Interviewer: The target is a co-chaperone protein HscB homolog from Gammaproteobacteria: MDFNKNYFEIFGLPVDYAVDQELLGDRFLDLQKQVHPDRFAAGTDQEKRLAVQWATLVNTANETLRTSLPRAIYILGLRGVELEHNPTLPAAFLMDQIELREQLESIEEGEGNLEELDSFRQKMRQAINELQAKFQEALDEDTDKAERLVYELQFLSKLMVSANRLEEKLLDY

The starting design is an 82-residue minibinder: SLAEEIRKLAGKNPESVQAYAQLLASLDPDERAELKDRLRSAKKSGDRKEAVKEVAREFAKKRDIDVELTPEVYSAIDALVE

Co-folded model of the target and the binder:
Amino acid sequence: MDFNKNYFEIFGLPVDYAVDQELLGDRFLDLQKQVHPDRFAAGTDQEKRLAVQWATLVNTANETLRTSLPRAIYILGLRGVELEHNPTLPAAFLMDQIELREQLESIEEGEGNLEELDSFRQKMRQAINELQAKFQEALDEDTDKAERLVYELQFLSKLMVSANRLEEKLLDY
Amino acid sequence: SLAEEIRKLAGKNPESVQAYAQLLASLDPDERAELKDRLRSAKKSGDRKEAVKEVAREFAKKRDIDVELTPEVYSAIDALVE
Repeated sequence: MDFNKNYFEIFGLPVDYAVDQELLGDRFLDLQKQVHPDRFAAGTDQEKRLAVQWATLVNTANETLRTSLPRAIYILGLRGVELEHNPTLPAAFLMDQIELREQLESIEEGEGNLEELDSFRQKMRQAINELQAKFQEALDEDTDKAERLVYELQFLSKLMVSANRLEEKLLDY
Repeated sequence: SLAEEIRKLAGKNPESVQAYAQLLASLDPDERAELKDRLRSAKKSGDRKEAVKEVAREFAKKRDIDVELTPEVYSAIDALVE
């Protein structure tokens, strides 16, 4: 148990925005078997506490690396970049975000056309995919650009959550 | 369109509307509807300017955004609630 390992090192993975989900899952399950607190039940109180701390860290690492946005933020942290709570964003970007939210609102107020909503969600998915590709390219060359791309991804991801909730309303499930 | 109107006002003084634009961009649909209702109610009060400022500050504070209320921001708020 090496508490100085980063989350990628815990799973024996290279630090990379692209992660093989099946491999991560396999490595997580293997580690869970090795570090389960019950395997240290006969140990000292200190050994039991360390086993629980390690198991908690393994779970946190898995949750962080399995999802693309938390993984991106984690990698930026490894590069010495901390996200700002209230970043100053370009006015052009903010206006685009307001327009997108107005479009979603218009779909809902216009009696919620599912075809129009599907088109909007596909547009957002494509935009998210493009930003993710740009983030991956920027990580090794321009960490300031990578940070800005994470802020953009946060806005589009939140918008996508809103679009998915509207879909659920319209399907009446 | 509200975005077009804000761009027009921002062209004159972009820093004055940036915090308000960031607030609007961060709201989900339910939060946006609540803001509109609160601003409409504030516009009906006797000290309308001060009431609108208080609503805007309250919503921005929940999101840790410092909103400076300039004449351009008031115009954008009017467009939002119209």

Where do they meet?

Designer: The binder's helices lie against a helical face of the target, where hydrophobic Leu94, Met95, Ile98 and Phe155 sit alongside acidic Asp96, Glu99, Glu102 and Glu105. The site also includes a target loop around Asn86. None of these binders has been made or assayed, so every structure and outcome is computed. Each round is compared with the parent sequence, the best design so far.

Interviewer: The first change is Q18M. Gln18, in the binder's second helix, hydrogen-bonds to the backbone of target Leu89. Can the variant out-bind the parent sequence?

Designer: No, it is predicted to fall far short, and no reliable bound arrangement emerges. Methionine cannot make glutamine's hydrogen bond, which may matter in this starting background.

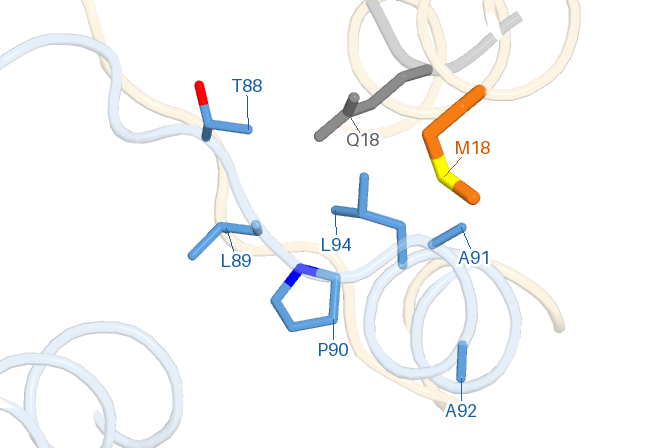
Q18M laid onto the parent pose, with the old side chain gray, the new one orange and target residues, including Leu89 and Ala91, blue. Each close-up shows one of several predicted models, with close polar atoms joined by dashes; some don't hold up in repeat predictions, and the text doesn't count them.

Interviewer: On the same helix, Gln22 hydrogen-bonds to the backbone of target Pro87 and rests against Leu94. What does Q22Y do to affinity?

Designer: Predicted affinity drops sharply, and the binder cannot be placed with confidence. Perhaps the large ring is hard to accommodate among the binder's present side chains.

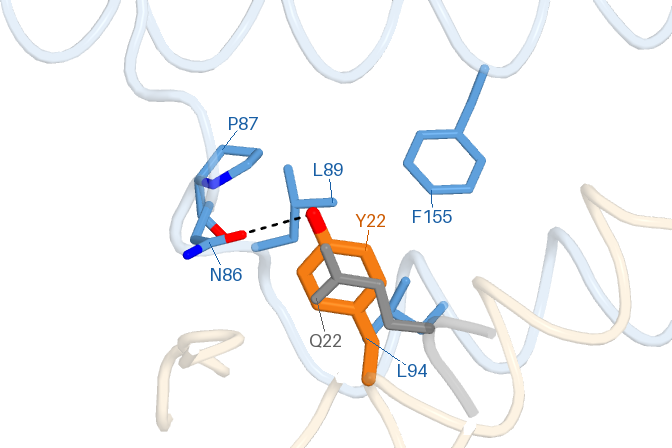
Q22Y beside target Asn86, Pro87, Leu89, Leu94 and Phe155.

Interviewer: Asp64, in a binder loop, makes a backbone hydrogen bond to target Asn86. How does D64N alter recognition?

Designer: Modelled recognition worsens. Asn64 keeps that bond and adds packing and a hydrogen bond with target His85, so the contacts do not explain the decline.

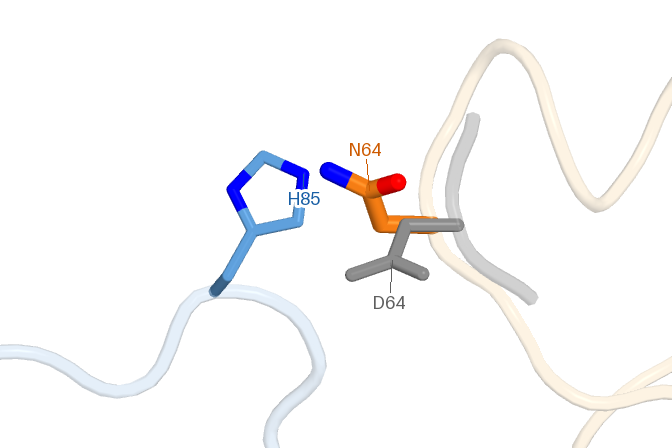
D64N beside target His85.

Interviewer: Next is Q18T/Q22Y/R32Y. The two glutamines bond to the target loop's backbone, while Arg32, in the binder's third helix, forms salt bridges with target Glu102 and Glu105. Is this an improvement?

Designer: Yes, a predicted improvement, and it becomes the parent sequence. Thr18 only grazes target Leu89, Ala91 and Leu94. Tyr22 hydrogen-bonds to target Asn86 and nestles against it, Pro87, Leu89, Leu94 and Phe155. Tyr32 lies along target Arg101 and Glu102, hydrogen-bonding to the latter. Binder Leu2 also gains packing with target Glu102, and binder Leu27 a backbone bond to target Arg101. Since Q22Y alone fares badly, its effect depends on context. A smaller residue at 18 might make room for the ring, but this round isolates no single change.

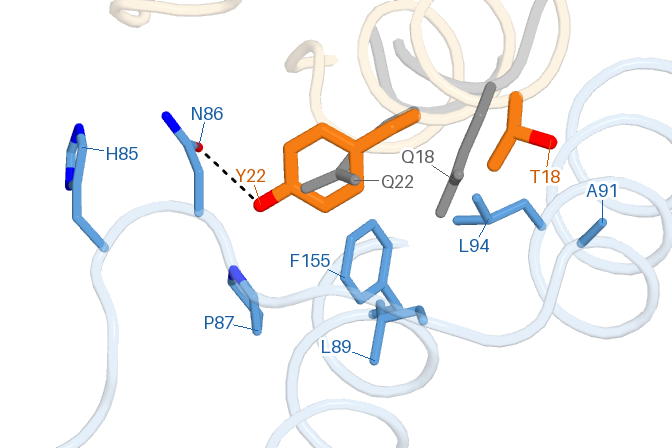
Q22Y and Q18T with target residues including Asn86, Leu89, Ala91 and Phe155.

Interviewer: Ser26, in the binder's second helix, makes a backbone hydrogen bond to target Lys158. Does S26A sacrifice binding strength?

Designer: No, computed strength improves, and Ala26 is carried forward. The bond is unchanged, so the contacts offer no explanation. Alanine's greater preference for helices may help.

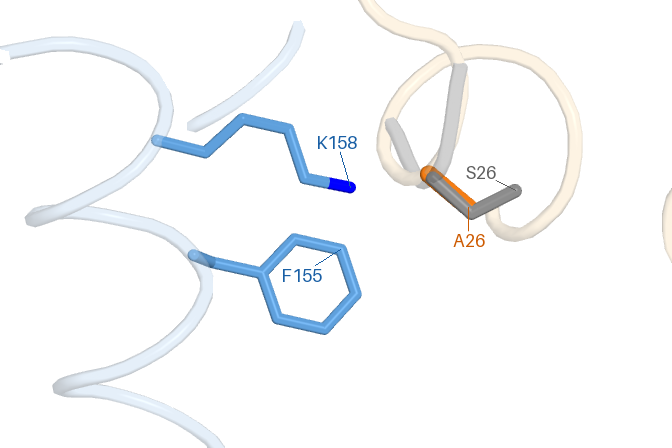
S26A near target Phe155 and Lys158.

Interviewer: Its neighbour Ala25 touches target Phe155 and makes a backbone hydrogen bond to Arg101. Is A25N a gain or a loss?

Designer: Seemingly a large loss in predicted binding. Asn25 contacts target Phe155 and Lys158 but gives up the Arg101 bond. Binder Tyr20, Tyr22 and Tyr32 pick up contacts, while Leu2 loses its packing with target Ile98 and Glu102, and binder Ala21 loses target Met95. A larger, polar side chain here probably shifts how the binder sits.

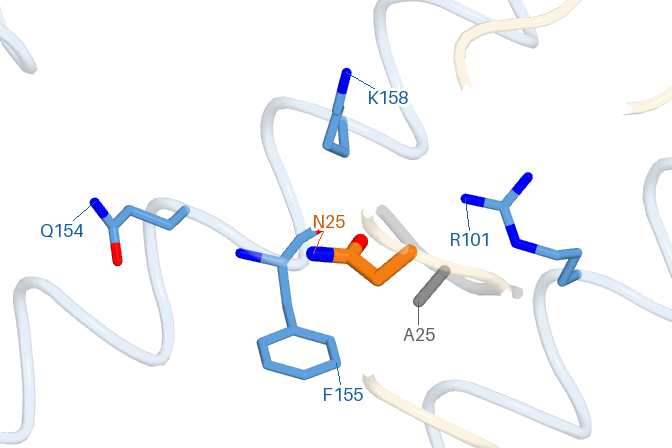
A25N near target Arg101, Gln154, Phe155 and Lys158, with the parent laid onto the new pose.

Interviewer: Consider Y22K/L24E/Y32F. Tyr22 spans the target's loop and hydrophobic patch. Leu24, in the binder's second helix, touches target Ile98 and bonds through its backbone to Arg101. Binder Tyr32 now contacts target Arg101, Glu102 and Glu105. Can this variant out-bind the parent sequence?

Designer: No, it falls far short in the prediction, with no trustworthy pose. Placing two charges against hydrophobic surface is a plausible cause, though the three changes cannot be separated.

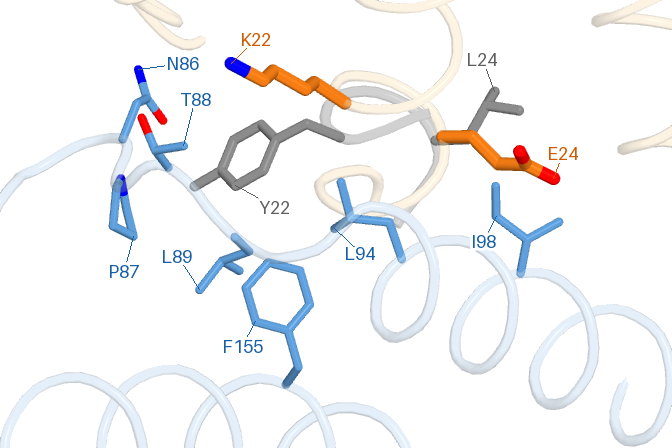
Y22K and L24E laid onto the parent pose, near target Asn86, Leu94, Ile98 and Phe155.

Interviewer: Y22Q restores the original glutamine in place of the ring that reaches from target Asn86 to Phe155. What is the effect on affinity?

Designer: Expected affinity decreases greatly. Gln22 recovers its bond to the backbone of target Pro87 but packs only against Leu94, and binder Ala21 loses target Met95. This isolates tyrosine's value in the current background, probably owing to its broad contact, although the starting background prefers glutamine.

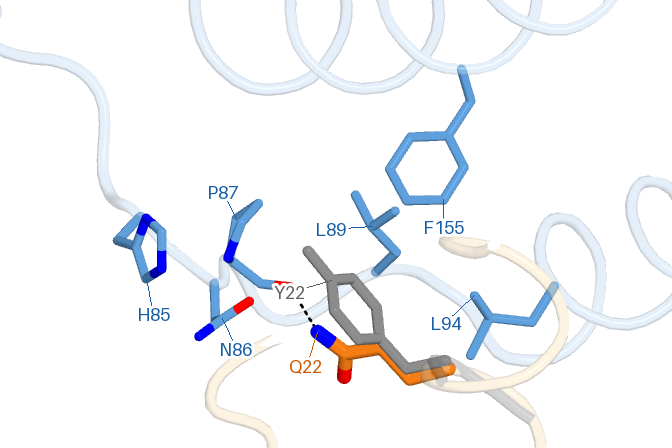
Y22Q with target residues including Pro87, Leu94 and Phe155.

Interviewer: Y22M replaces the same ring, and its hydrogen bond to target Asn86, with a flexible hydrophobic chain. How does recognition change?

Designer: It is predicted to worsen, though less than with glutamine. Met22 keeps target Leu89, Leu94 and Phe155 but misses Asn86 and Pro87. Hydrophobic packing seems to supply part of tyrosine's contribution, with its reach along the loop adding more.

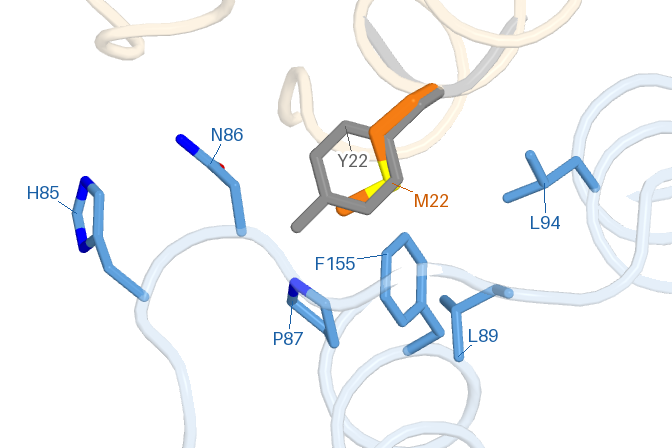
Y22M with target residues including Asn86, Leu89, Leu94 and Phe155.

Interviewer: Ile65, in a binder loop, only brushes target Asn86. Does I65H improve binding?

Designer: No, it is a large predicted regression. His65 touches Asn86 just as lightly, but binder Arg63 loses its backbone hydrogen bond to that target residue. Isoleucine may help hold this stretch of the binder in shape.

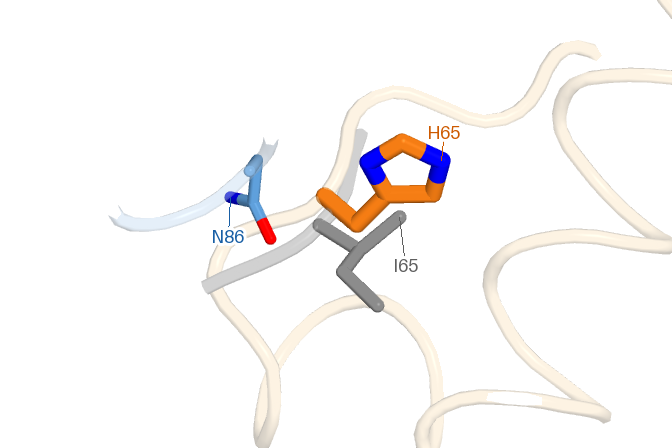
I65H beside target Asn86.

Interviewer: Pro29, in the binder's third helix, rests against target Ser162. Does P29D cost binding strength?

Designer: No, predicted strength improves, and Asp29 joins the parent sequence. It hydrogen-bonds to target Ser162 and forms a salt bridge with Arg165, while binder Ala3 gains a backbone bond to target Glu102. The charge pairing probably helps outweigh the losses: backbone bonds from binder Ala25 and Ala26 to target Arg101 and Lys158, respectively, and Tyr32's packing against target Glu105.

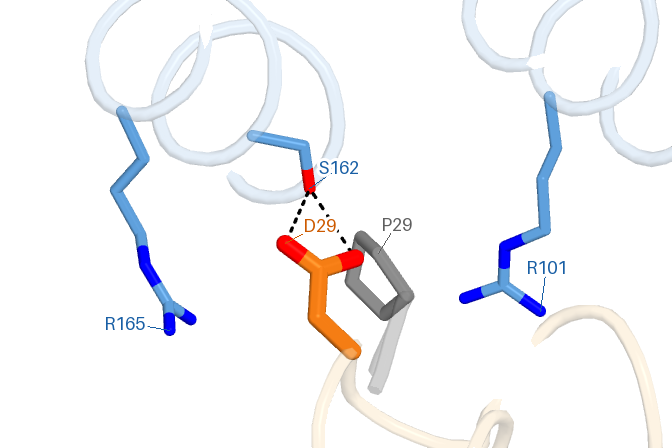
P29D with target Arg101, Ser162 and Arg165.

Interviewer: Ala10, in the binder's first helix, just reaches target Met95. Is A10V a gain or a loss?

Designer: Seemingly a wash in the prediction, so Ala10 stays. Val10 settles against target Met95, but binder Ala21 loses its contact there. One hydrophobic contact may simply replace another.

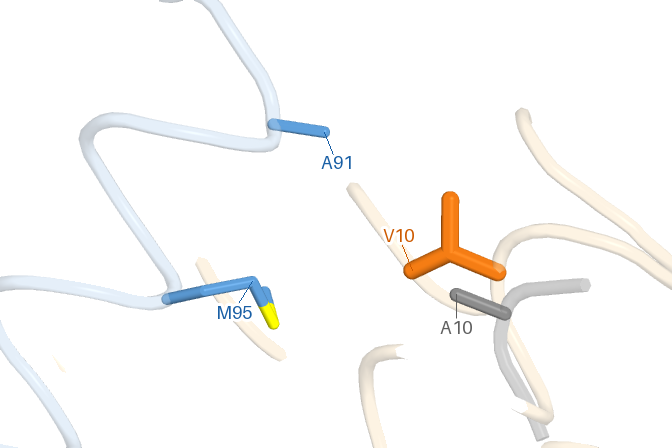
A10V near target Ala91 and Met95.

Interviewer: D64M returns to the binder loop residue whose backbone bonds to target Asn86. Can it out-bind the parent sequence?

Designer: No, the computed result is a tie, and Asp64 stays. Met64 keeps the backbone bond and leans against target His85. As with asparagine, reaching His85 brings no evident benefit.

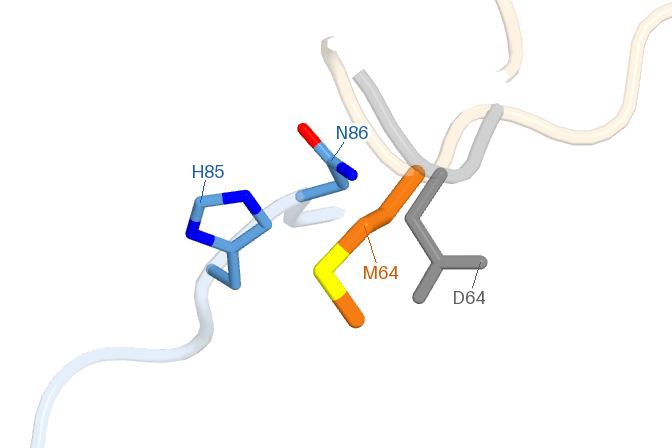
D64M beside target His85 and Asn86.

Interviewer: Asp30, in the binder's third helix, has no lasting contact with the target. How does D30K affect affinity?

Designer: There is no discernible effect on predicted affinity, and the change is not kept. Lys30 also finds no steady partner, which probably explains why reversing the charge is tolerated. Binder Ala26 regains its backbone bond to target Lys158 without apparent advantage.

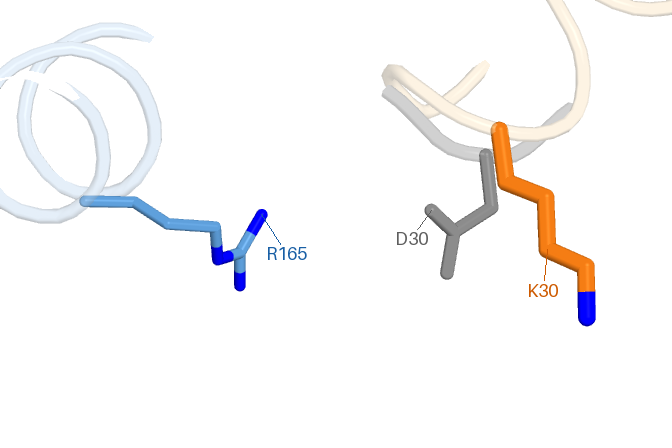
D30K with target Arg165.

Interviewer: Binder Leu24 touches target Ile98 and bonds through its backbone to Arg101. How does L24V alter recognition?

Designer: Modelled recognition worsens, so Leu24 stays. Val24 keeps both contacts, leaving the cause unclear. Valine is shorter and less suited to helices, which may loosen the fit.

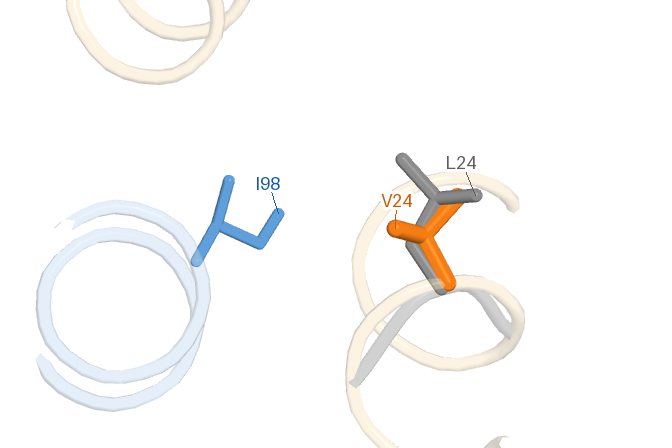
L24V beside target Ile98.

Interviewer: Which design comes out best overall?

Designer: The one carrying Q18T/Q22Y/S26A/P29D/R32Y, which has a confidently modelled interface and is predicted to bind far better than the start: SLAEEIRKLAGKNPESVTAYAYLLAALDDDEYAELKDRLRSAKKSGDRKEAVKEVAREFAKKRDIDVELTPEVYSAIDALVE

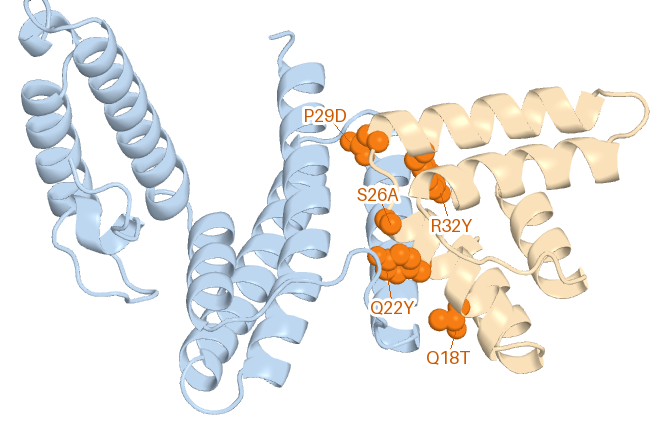
The final complex, with the target pale blue, the binder pale orange and side chains that differ from the start as orange spheres.

Interviewer: What does this target want from a binder?

Designer: The predictions favor a hydrophobic centre with matched charges around it. Binder Leu2, Ile6, Ala21 and Leu24 cover target Met95 and Ile98. Tyrosine at binder position 22 links the target's loop to Leu94 and Phe155, but is favored here only in designs that also carry Thr18 and Tyr32. Small alanines suit binder positions 25 and 26, beside target Phe155.

At the edges, aspartate at binder position 29 pairs with target Ser162 and Arg165. Binder Arg7 pairs with target Asp96 and Glu99, and binder Lys36 with target Glu105, though neither is varied. Binder positions 63 and 64 hold target Asn86 through their backbones.

The predictions are indifferent to A10V, D30K and D64M, so an added contact is not necessarily a gain. They argue against asparagine at 25 or 64, histidine at 65, valine at 24, methionine at 18 in the starting background, and the combination that puts charges at 22 and 24 against the hydrophobic centre.